# Fitting a minibinder to hypoxanthine phosphoribosyltransferase

The target, hypoxanthine phosphoribosyltransferase: MGDKIYLDSNEMLRDSFTLARLIYDSGFLPDVLVALWRGGTPIGIAIHEFLAFKGVKCYHTSLKVCSYTAIGERCEPSIDNIKSITEIVDSETKVLIVDDIFDSGATVRAIREELVELTDNVRVATLYYRPEHNITDFTPEYYLKETDTWLVFPHELVDLTPDEIREKDPLIFSICGLEQE

The starting binder: GLSVDDIELSEEDLEQIEAAVEYYRAFKAAKKAGDKKLAAVFYEKIEAAAARLGMSERQFRRFFYELDDVVNSPMDEVERLVREILLAGLRQ

Predicted structure:
């Protein structure tokens, strides 16, 4: 497999606060913060905390976009919990969507499409942006780094080999019980 | 434990891999031409091929990323990539 970078948890947290600072300094102070499950939630927590520290209160929640059925069939994107957002959003509401990486952009596009008739005040923040894979006509308004390498996030285990888990973190490797092989 | 060689690919699986390679070439050509709608079409065709191979969404994103390195390689290298990705998902 090709090159990859294993992201450090402390660095990712510092980057999340840096992203929060960038948002705050832009003057876009969200009324609603939506973190995309899964990778967006640690980042959204940090952004929400930073904004609260600066005196900015916002409603916060997470959303999950599903493009597969429970039996693994590809389907039209659906968004769990979307009505909890659309029922409270009006034309003046500022919505911030938070994710770890803007890759194809399809997930964010699905959410933007649900909100387009309700408000124009929707912005997207991610730590990473991969322009080579973007299939949409927009980009995240806030991002820290462009990437052309594969990123392994601190929370990832399921799709990693035992050797990749060991390289990621030998202590996590031990916690997973893989030393006993 | 399982190895890459233990992952069996059916004739249908091999057809999906070959299709994904052709769609990826078309995707890159569409991106180079600035045709964002056409690029999205081929992206989705590759995603569908990956789903038929049994890949999760995260496995598909890795597959799509890795295709750039192997798209012009012999098909057995692409097949090995698919086996590596599927093996990782088995948690064995």
């Amino acid at each position: 497999m090709g090159d990859k970078i294993y992201l450090d948890s402390n660095e990712m947290l510092r980057d999340s606060f840096t992203l929060a600072r960038l948002i705050y300094d832009s003057g876009f102070l969200p009324d609603v913060l939506v973190a995309l499950w899964r990778g967006g939630t640690p980042i959204g927590i940090a952004i929400h905390e930073f904004l609260a520290f600066k005196g900015v209160k916002c409603y916060h929640t997470s959303l999950k976009v599903c493009s597969y059925t429970a039996i693994g069939e590809r389907c039209e994107p659906s968004i769990d919990n979307i009505k909890s957002i659309t029922e409270i959003v009006d034309s003046e509401t500022k919505v911030l969507i938070v994710d770890d990486i803007f890759d194809s952009g399809a997930t964010v596009r699905a959410i933007r499409e649900e909100l387009v008739e309700l408000t124009d005040n929707v912005r997207v923040a991610t730590l990473y942006y991969r322009p080579e894979h973007n299939i949409t006509d927009f980009t995240p308004e806030y991002y820290l780094k462009e990437t052309d390498t594969w990123l392994v996030f601190p929370h990832e285990l399921v799709d990693l080999t035992p050797d990749e888990i060991r390289e990621k973190d030998p202590l996590i490797f031990s916690i997973c019980g893989l030393e006993q092989e | 434990g399982l190895s890459v060689d233990d992952i069996e690919l059916s004739e249908e699986d091999l057809e999906q891999i070959e299709a994904a390679v052709e769609y990826y070439r078309a995707f890159k050509a569409a991106k180079k031409a600035g045709d964002k709608k056409l690029a999205a079409v081929f992206y989705e065709k590759i995603e569908a091929a990956a789903a038929r191979l049994g890949m999760s969404e995260r496995q598909f994103r890795r597959f799509f990323y890795e295709l750039d390195d192997v798209v012009n390689s012999p098909m057995d290298e692409v097949e090995r990539l698919v086996r590596e990705i599927l093996l990782a998902g088995l948690r064995q």

The binder's helix 3 lies across the target's W150 strand and reaches the loop around D159. Helices 1 and 2 meet the target's P131–I135 stretch, with helix 2 extending to R74, while helix 4 sits by the target's M1.

Nothing here is measured: every structure and every effect is a prediction. Each variant is built on, and compared with, the baseline, the best design so far.

## The H133 edge and the W150 patch

Q: Does F27→R + F64→S + A88→S gain or lose affinity?

A: It is predicted to lose a great deal. In the baseline, binder F27 grazes target E132 and I135, F64 rests on target H133, and A88 on target D159. The variant has no reliable pose, so its contacts cannot show which polar replacement matters.

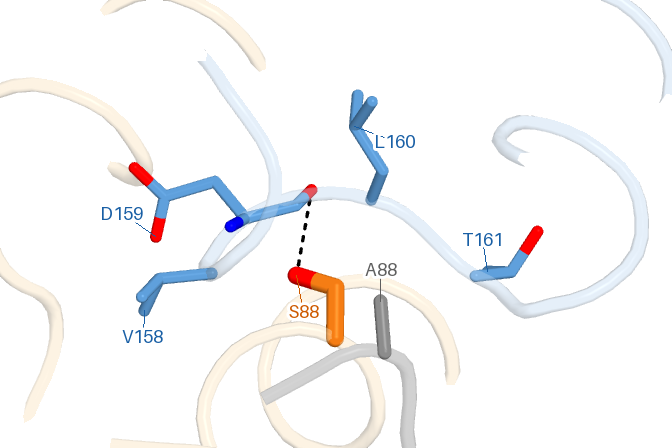
A88→S beside target V158–T161, with the old side chain gray, the new one orange and target residues blue. Here and below, any dashes link polar atoms that lie close in one sampled model; the text goes by what most predictions agree on, which may be fewer bonds.

Q: Would ordering R62→N + Y65→F + E66→N give me a better binder?

A: No, a worse one in the model. In helix 3, position 62 loses its salt bridge to target E164, while 65 and 66 lose hydrogen bonds to the target's backbone. F65 still packs on target W150, which suggests that packing alone cannot replace these polar links.

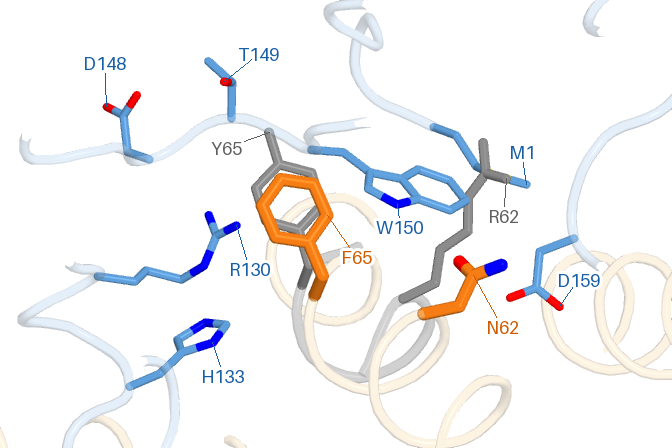
Y65→F and R62→N near target H133, D148, T149 and W150.

Q: If I drop R58→Q + E66→Y + R91→I, do I miss a better binder?

A: No, predicted binding is about the same. Binder 58 gives up its salt bridge to target E156, while Y66 adds contacts with target D3 and W150, and I91 reaches target P162. Gains and losses may cancel.

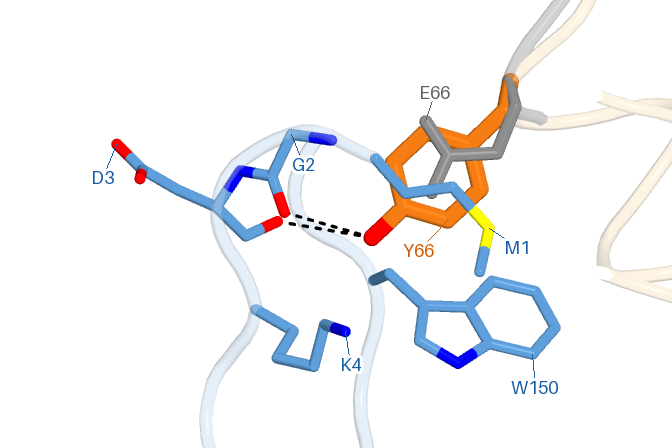
E66→Y beside target M1–K4 and W150.

Q: Is L9→F better, worse or equivalent?

A: Equivalent, by prediction. Neither side chain at this binder loop position makes lasting contact with the target.

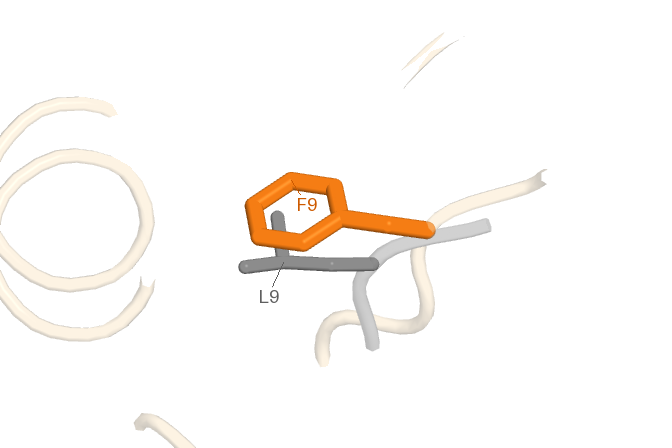
L9→F, with no target residue near enough to draw.

## Around the target's R74 and M1

Q: Does E47→A damage the interface?

A: No, it is predicted to benefit binding, and joins the baseline. This helix 2 position loses its salt bridge to target R74 but still packs there, and binder E44 switches from target R109 to R74. One nearby glutamate may serve that arginine better than two competing ones.

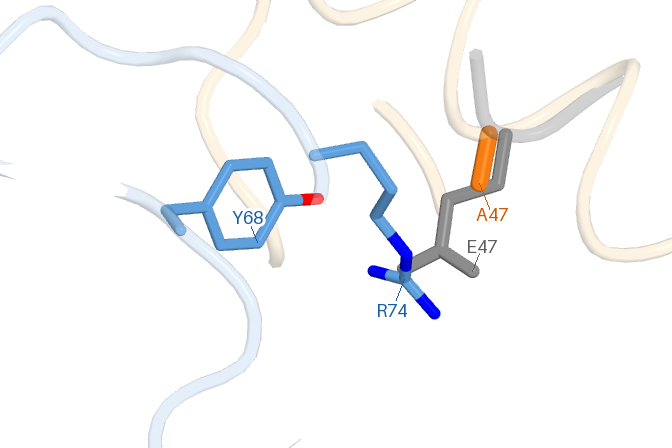
E47→A near target Y68 and R74.

Q: Would S56→N + L81→V + E84→Y make the binder better?

A: Probably, yes, says the model, and all three carry forward. Binder N56 keeps serine's hydrogen bond to target D159. In helix 4, positions 81 and 84 go from brushing target M1 to packing against it. Y84 also lies on target T161 and hydrogen-bonds to E164, making it a plausible, though unisolated, contributor.

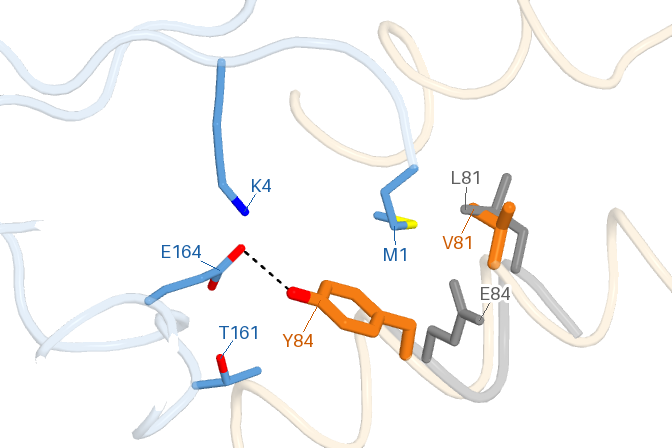
E84→Y and L81→V among target M1, K4, T161 and E164.

Q: Does A51→V gain or lose affinity?

A: It loses predicted affinity. The helix 2 alanine only skims target Y68, G72 and R74. Valine presses on Y68, and binder E57 loses its hydrogen bond to that tyrosine and its salt bridge to R74. Space here seems tight.

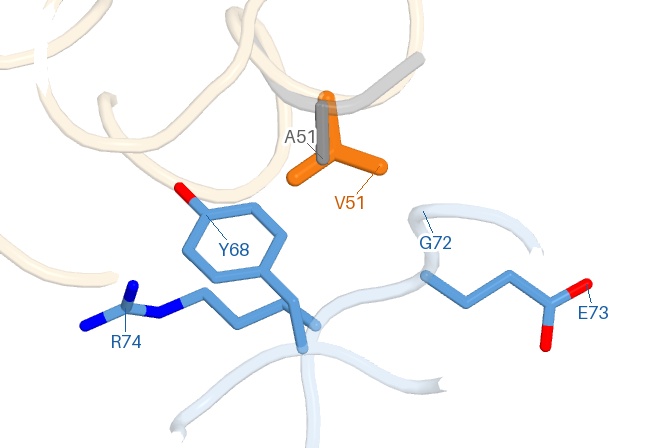
A51→V facing target Y68 and G72–R74.

Q: Would ordering R61→K give me a better binder?

A: No, the prediction is an equivalent one. Lysine keeps this helix 3 position against target W150, so either long, positive side chain seems to do. Its added salt bridge to target D103 brings no evident benefit.

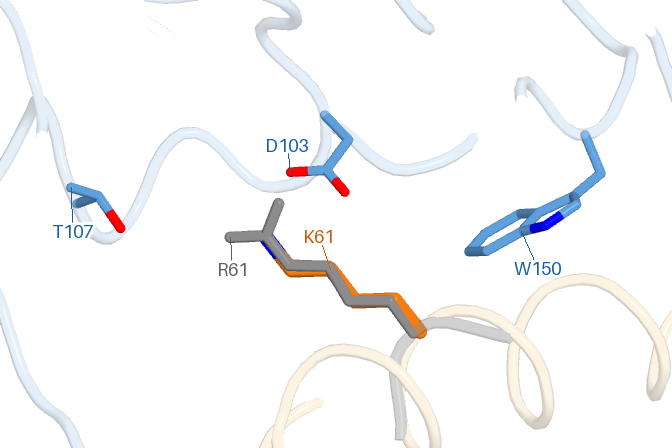
R61→K near target D103, T107 and W150.

## The D159 loop and the flanks

Q: If I skip Q59→E + A88→H + Q92→I, do I miss a better binder?

A: No, predicted binding declines sharply. In the binder's tail, H88 trades alanine's contact with target L160 for D159 and T161, and I92 reaches target V158. But position 59 loses its light touch on target D159, and binder N56 and E57 lose their polar links. Repulsion between E59 and that aspartate may contribute.

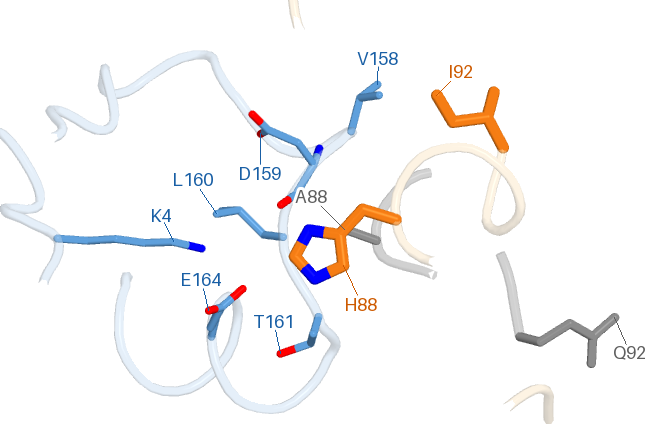
A88→H and Q92→I along target V158–T161.

Q: Is Q59→R better, worse or equivalent?

A: Better in the model, and it enters the baseline. Where the helix 3 glutamine hardly reaches target D159, arginine packs on it, forms a salt bridge and hydrogen-bonds to the backbone of target V158. A long, positive side chain appears to suit this acidic loop.

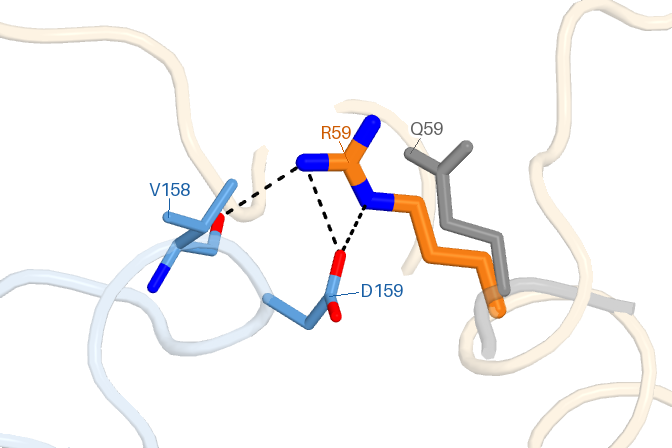
Q59→R beside target V158 and D159.

Q: Does F27→L + Y84→N + G89→Y damage the interface?

A: Yes, predicted binding suffers badly. All three binder positions lose touch with the target. Gone are F27's faint contacts, Y84's packing and hydrogen bonds to target K4 and E164, and G89's backbone bond to target L160. Asparagine is probably too short, and the tail may need glycine's flexibility.

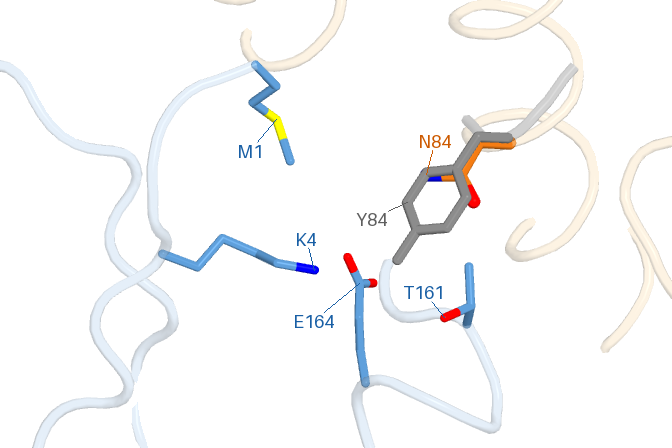
Y84→N near target M1, K4, T161 and E164.

Q: Would A39→M + R61→Y + F64→I make the binder better?

A: Probably not; the prediction looks worse. Binder M39 merely brushes the target near I135, Y61 stays on target W150, and I64 largely loses phenylalanine's packing on target H133. Binder K31 also loses its bonds to the backbone of target P131 and N134, so this edge may be seated less well.

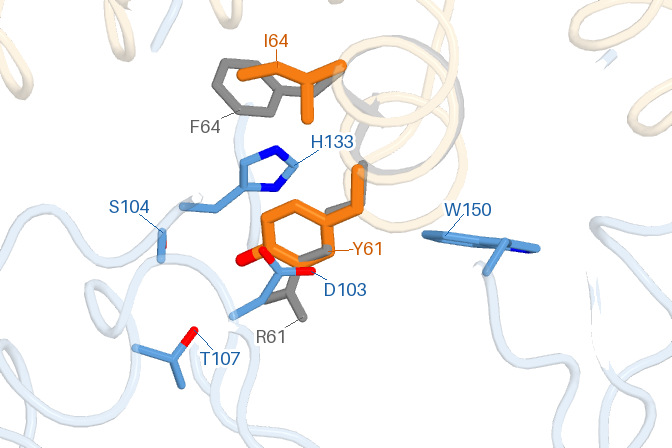
R61→Y and F64→I near target D103, H133 and W150.

Q: Does A51→H gain or lose affinity?

A: It is expected to lose affinity. Binder A51 rests on target Y68, and histidine adds contact with target G72. No lost bond explains the decline, but together with valine it suggests that this spot wants a small residue.

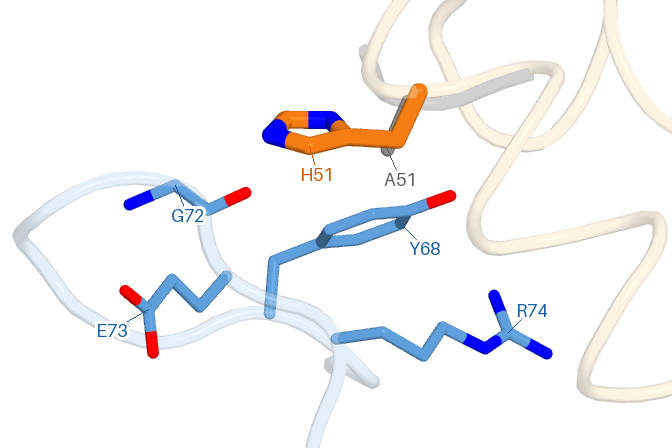
A51→H facing target Y68 and G72–R74.

Q: Would ordering V81→I give me a better binder?

A: No, the model rates it equivalent. Both branched, hydrophobic side chains let helix 4 pack on target M1.

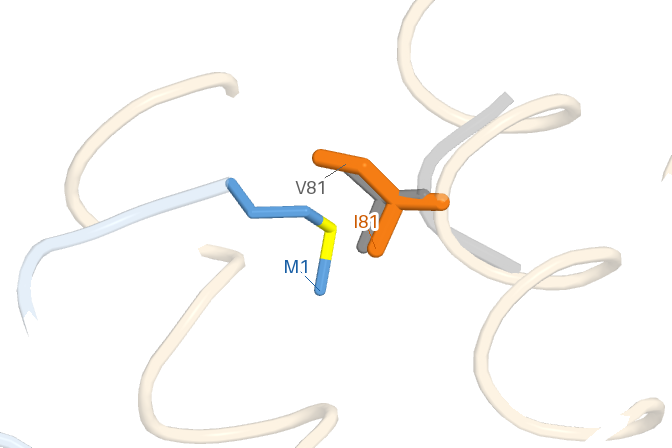
V81→I beside target M1.

## Helix 3 along the W150 strand

Q: If I drop R62→N + E66→D + A88→V, do I miss a better binder?

A: No, predicted binding falls steeply. Binder V88 keeps alanine's contacts. N62 gains a hydrogen bond to target W150 but forfeits the salt bridge to target E164, and D66 loses the bond to target G2. Binder N56 and E57 lose their polar links too. Reach may matter at 62 and 66, though neither is tested alone.

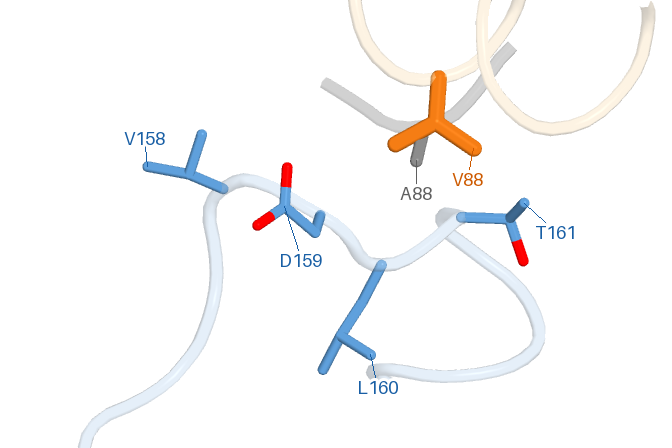
A88→V beside target V158–T161.

Q: Is R58→Y + R61→G + Q92→M better, worse or equivalent?

A: Much worse, by prediction. Binder R58 packs on target W150, bonds to the backbone of L151 and pairs with E156; tyrosine gives these up and meets target R38 instead. Binder G61 scarcely touches W150, while M92 picks up target V158. Uncovering the tryptophan and putting glycine in a helix are both plausible costs.

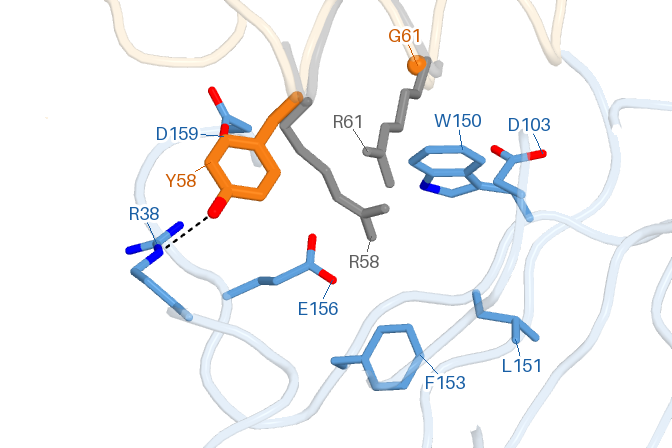
R58→Y and R61→G near target R38, W150, L151 and E156.

Q: Does K31→S + R58→K + F60→I damage the interface?

A: Yes, severely, in the model. Binder S31 loses lysine's hydrogen bonds to target P131 and N134. K58 keeps the salt bridge to target E156, and I60 packs on target Y68 more closely than phenylalanine does. Binder F64 leaves target H133 and Y65 loses its bond to target W150, hinting at a wider shift.

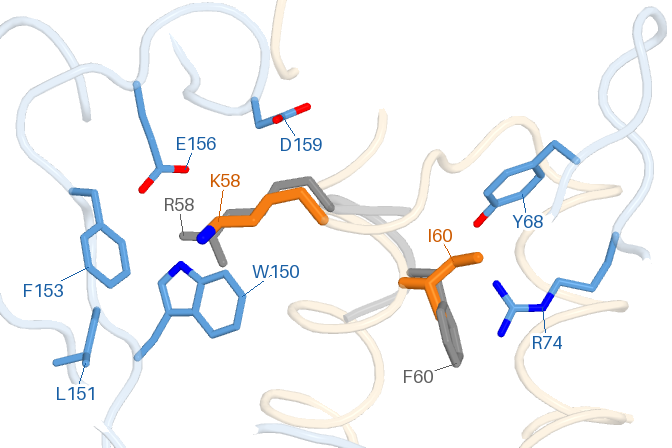
R58→K and F60→I near target Y68, R74, W150 and E156.

Q: Would R58→K alone make the binder better?

A: Probably not; predicted binding looks unchanged. Lysine loses the bond to target L151 but keeps the packing on W150 and D159 and the salt bridge to E156. The previous variant's decline therefore likely involves K31→S, F60→I or the combination.

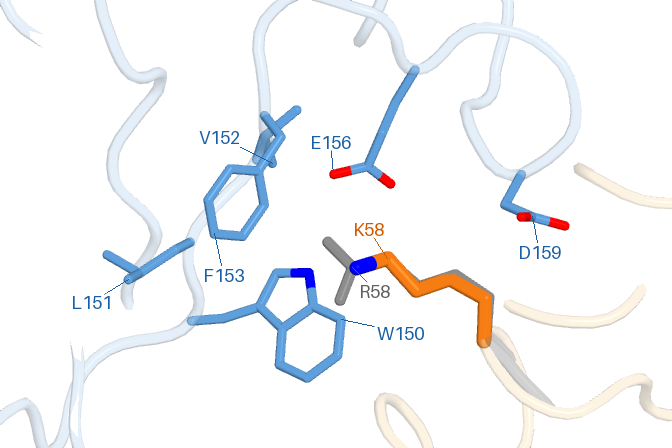
R58→K near target W150, L151, E156 and D159.

## The whole interface

The best design carries E47→A + S56→N + Q59→R + L81→V + E84→Y. It is predicted to bind far better than the start, with a confidently modelled interface.

Its sequence: GLSVDDIELSEEDLEQIEAAVEYYRAFKAAKKAGDKKLAAVFYEKIAAAAARLGMNERRFRRFFYELDDVVNSPMDEVERVVRYILLAGLRQ

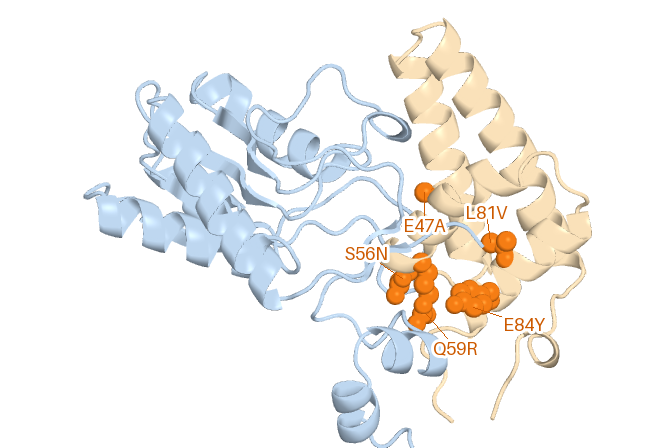
The final complex, target pale blue and binder pale orange, with side chains that differ from the start as orange spheres.

The predictions favor covering target W150 with binder helix 3: arginine or lysine at 58 and 61, with R62, Y65 and E66 supplying polar links. At the target's acidic D159 loop they favor arginine at binder 59. By target M1 and E164, they favor valine or isoleucine at 81 and tyrosine at 84. Near target Y68 and R74, alanine suits binder 47 and 51, with E44 and E57 supplying the salt bridges.

The predictions argue against bulk at binder 51. Less certainly, because the evidence comes from combined mutations, they discourage an acid at 59, shortening K31, R62 or Y84, and replacing F64 or G89.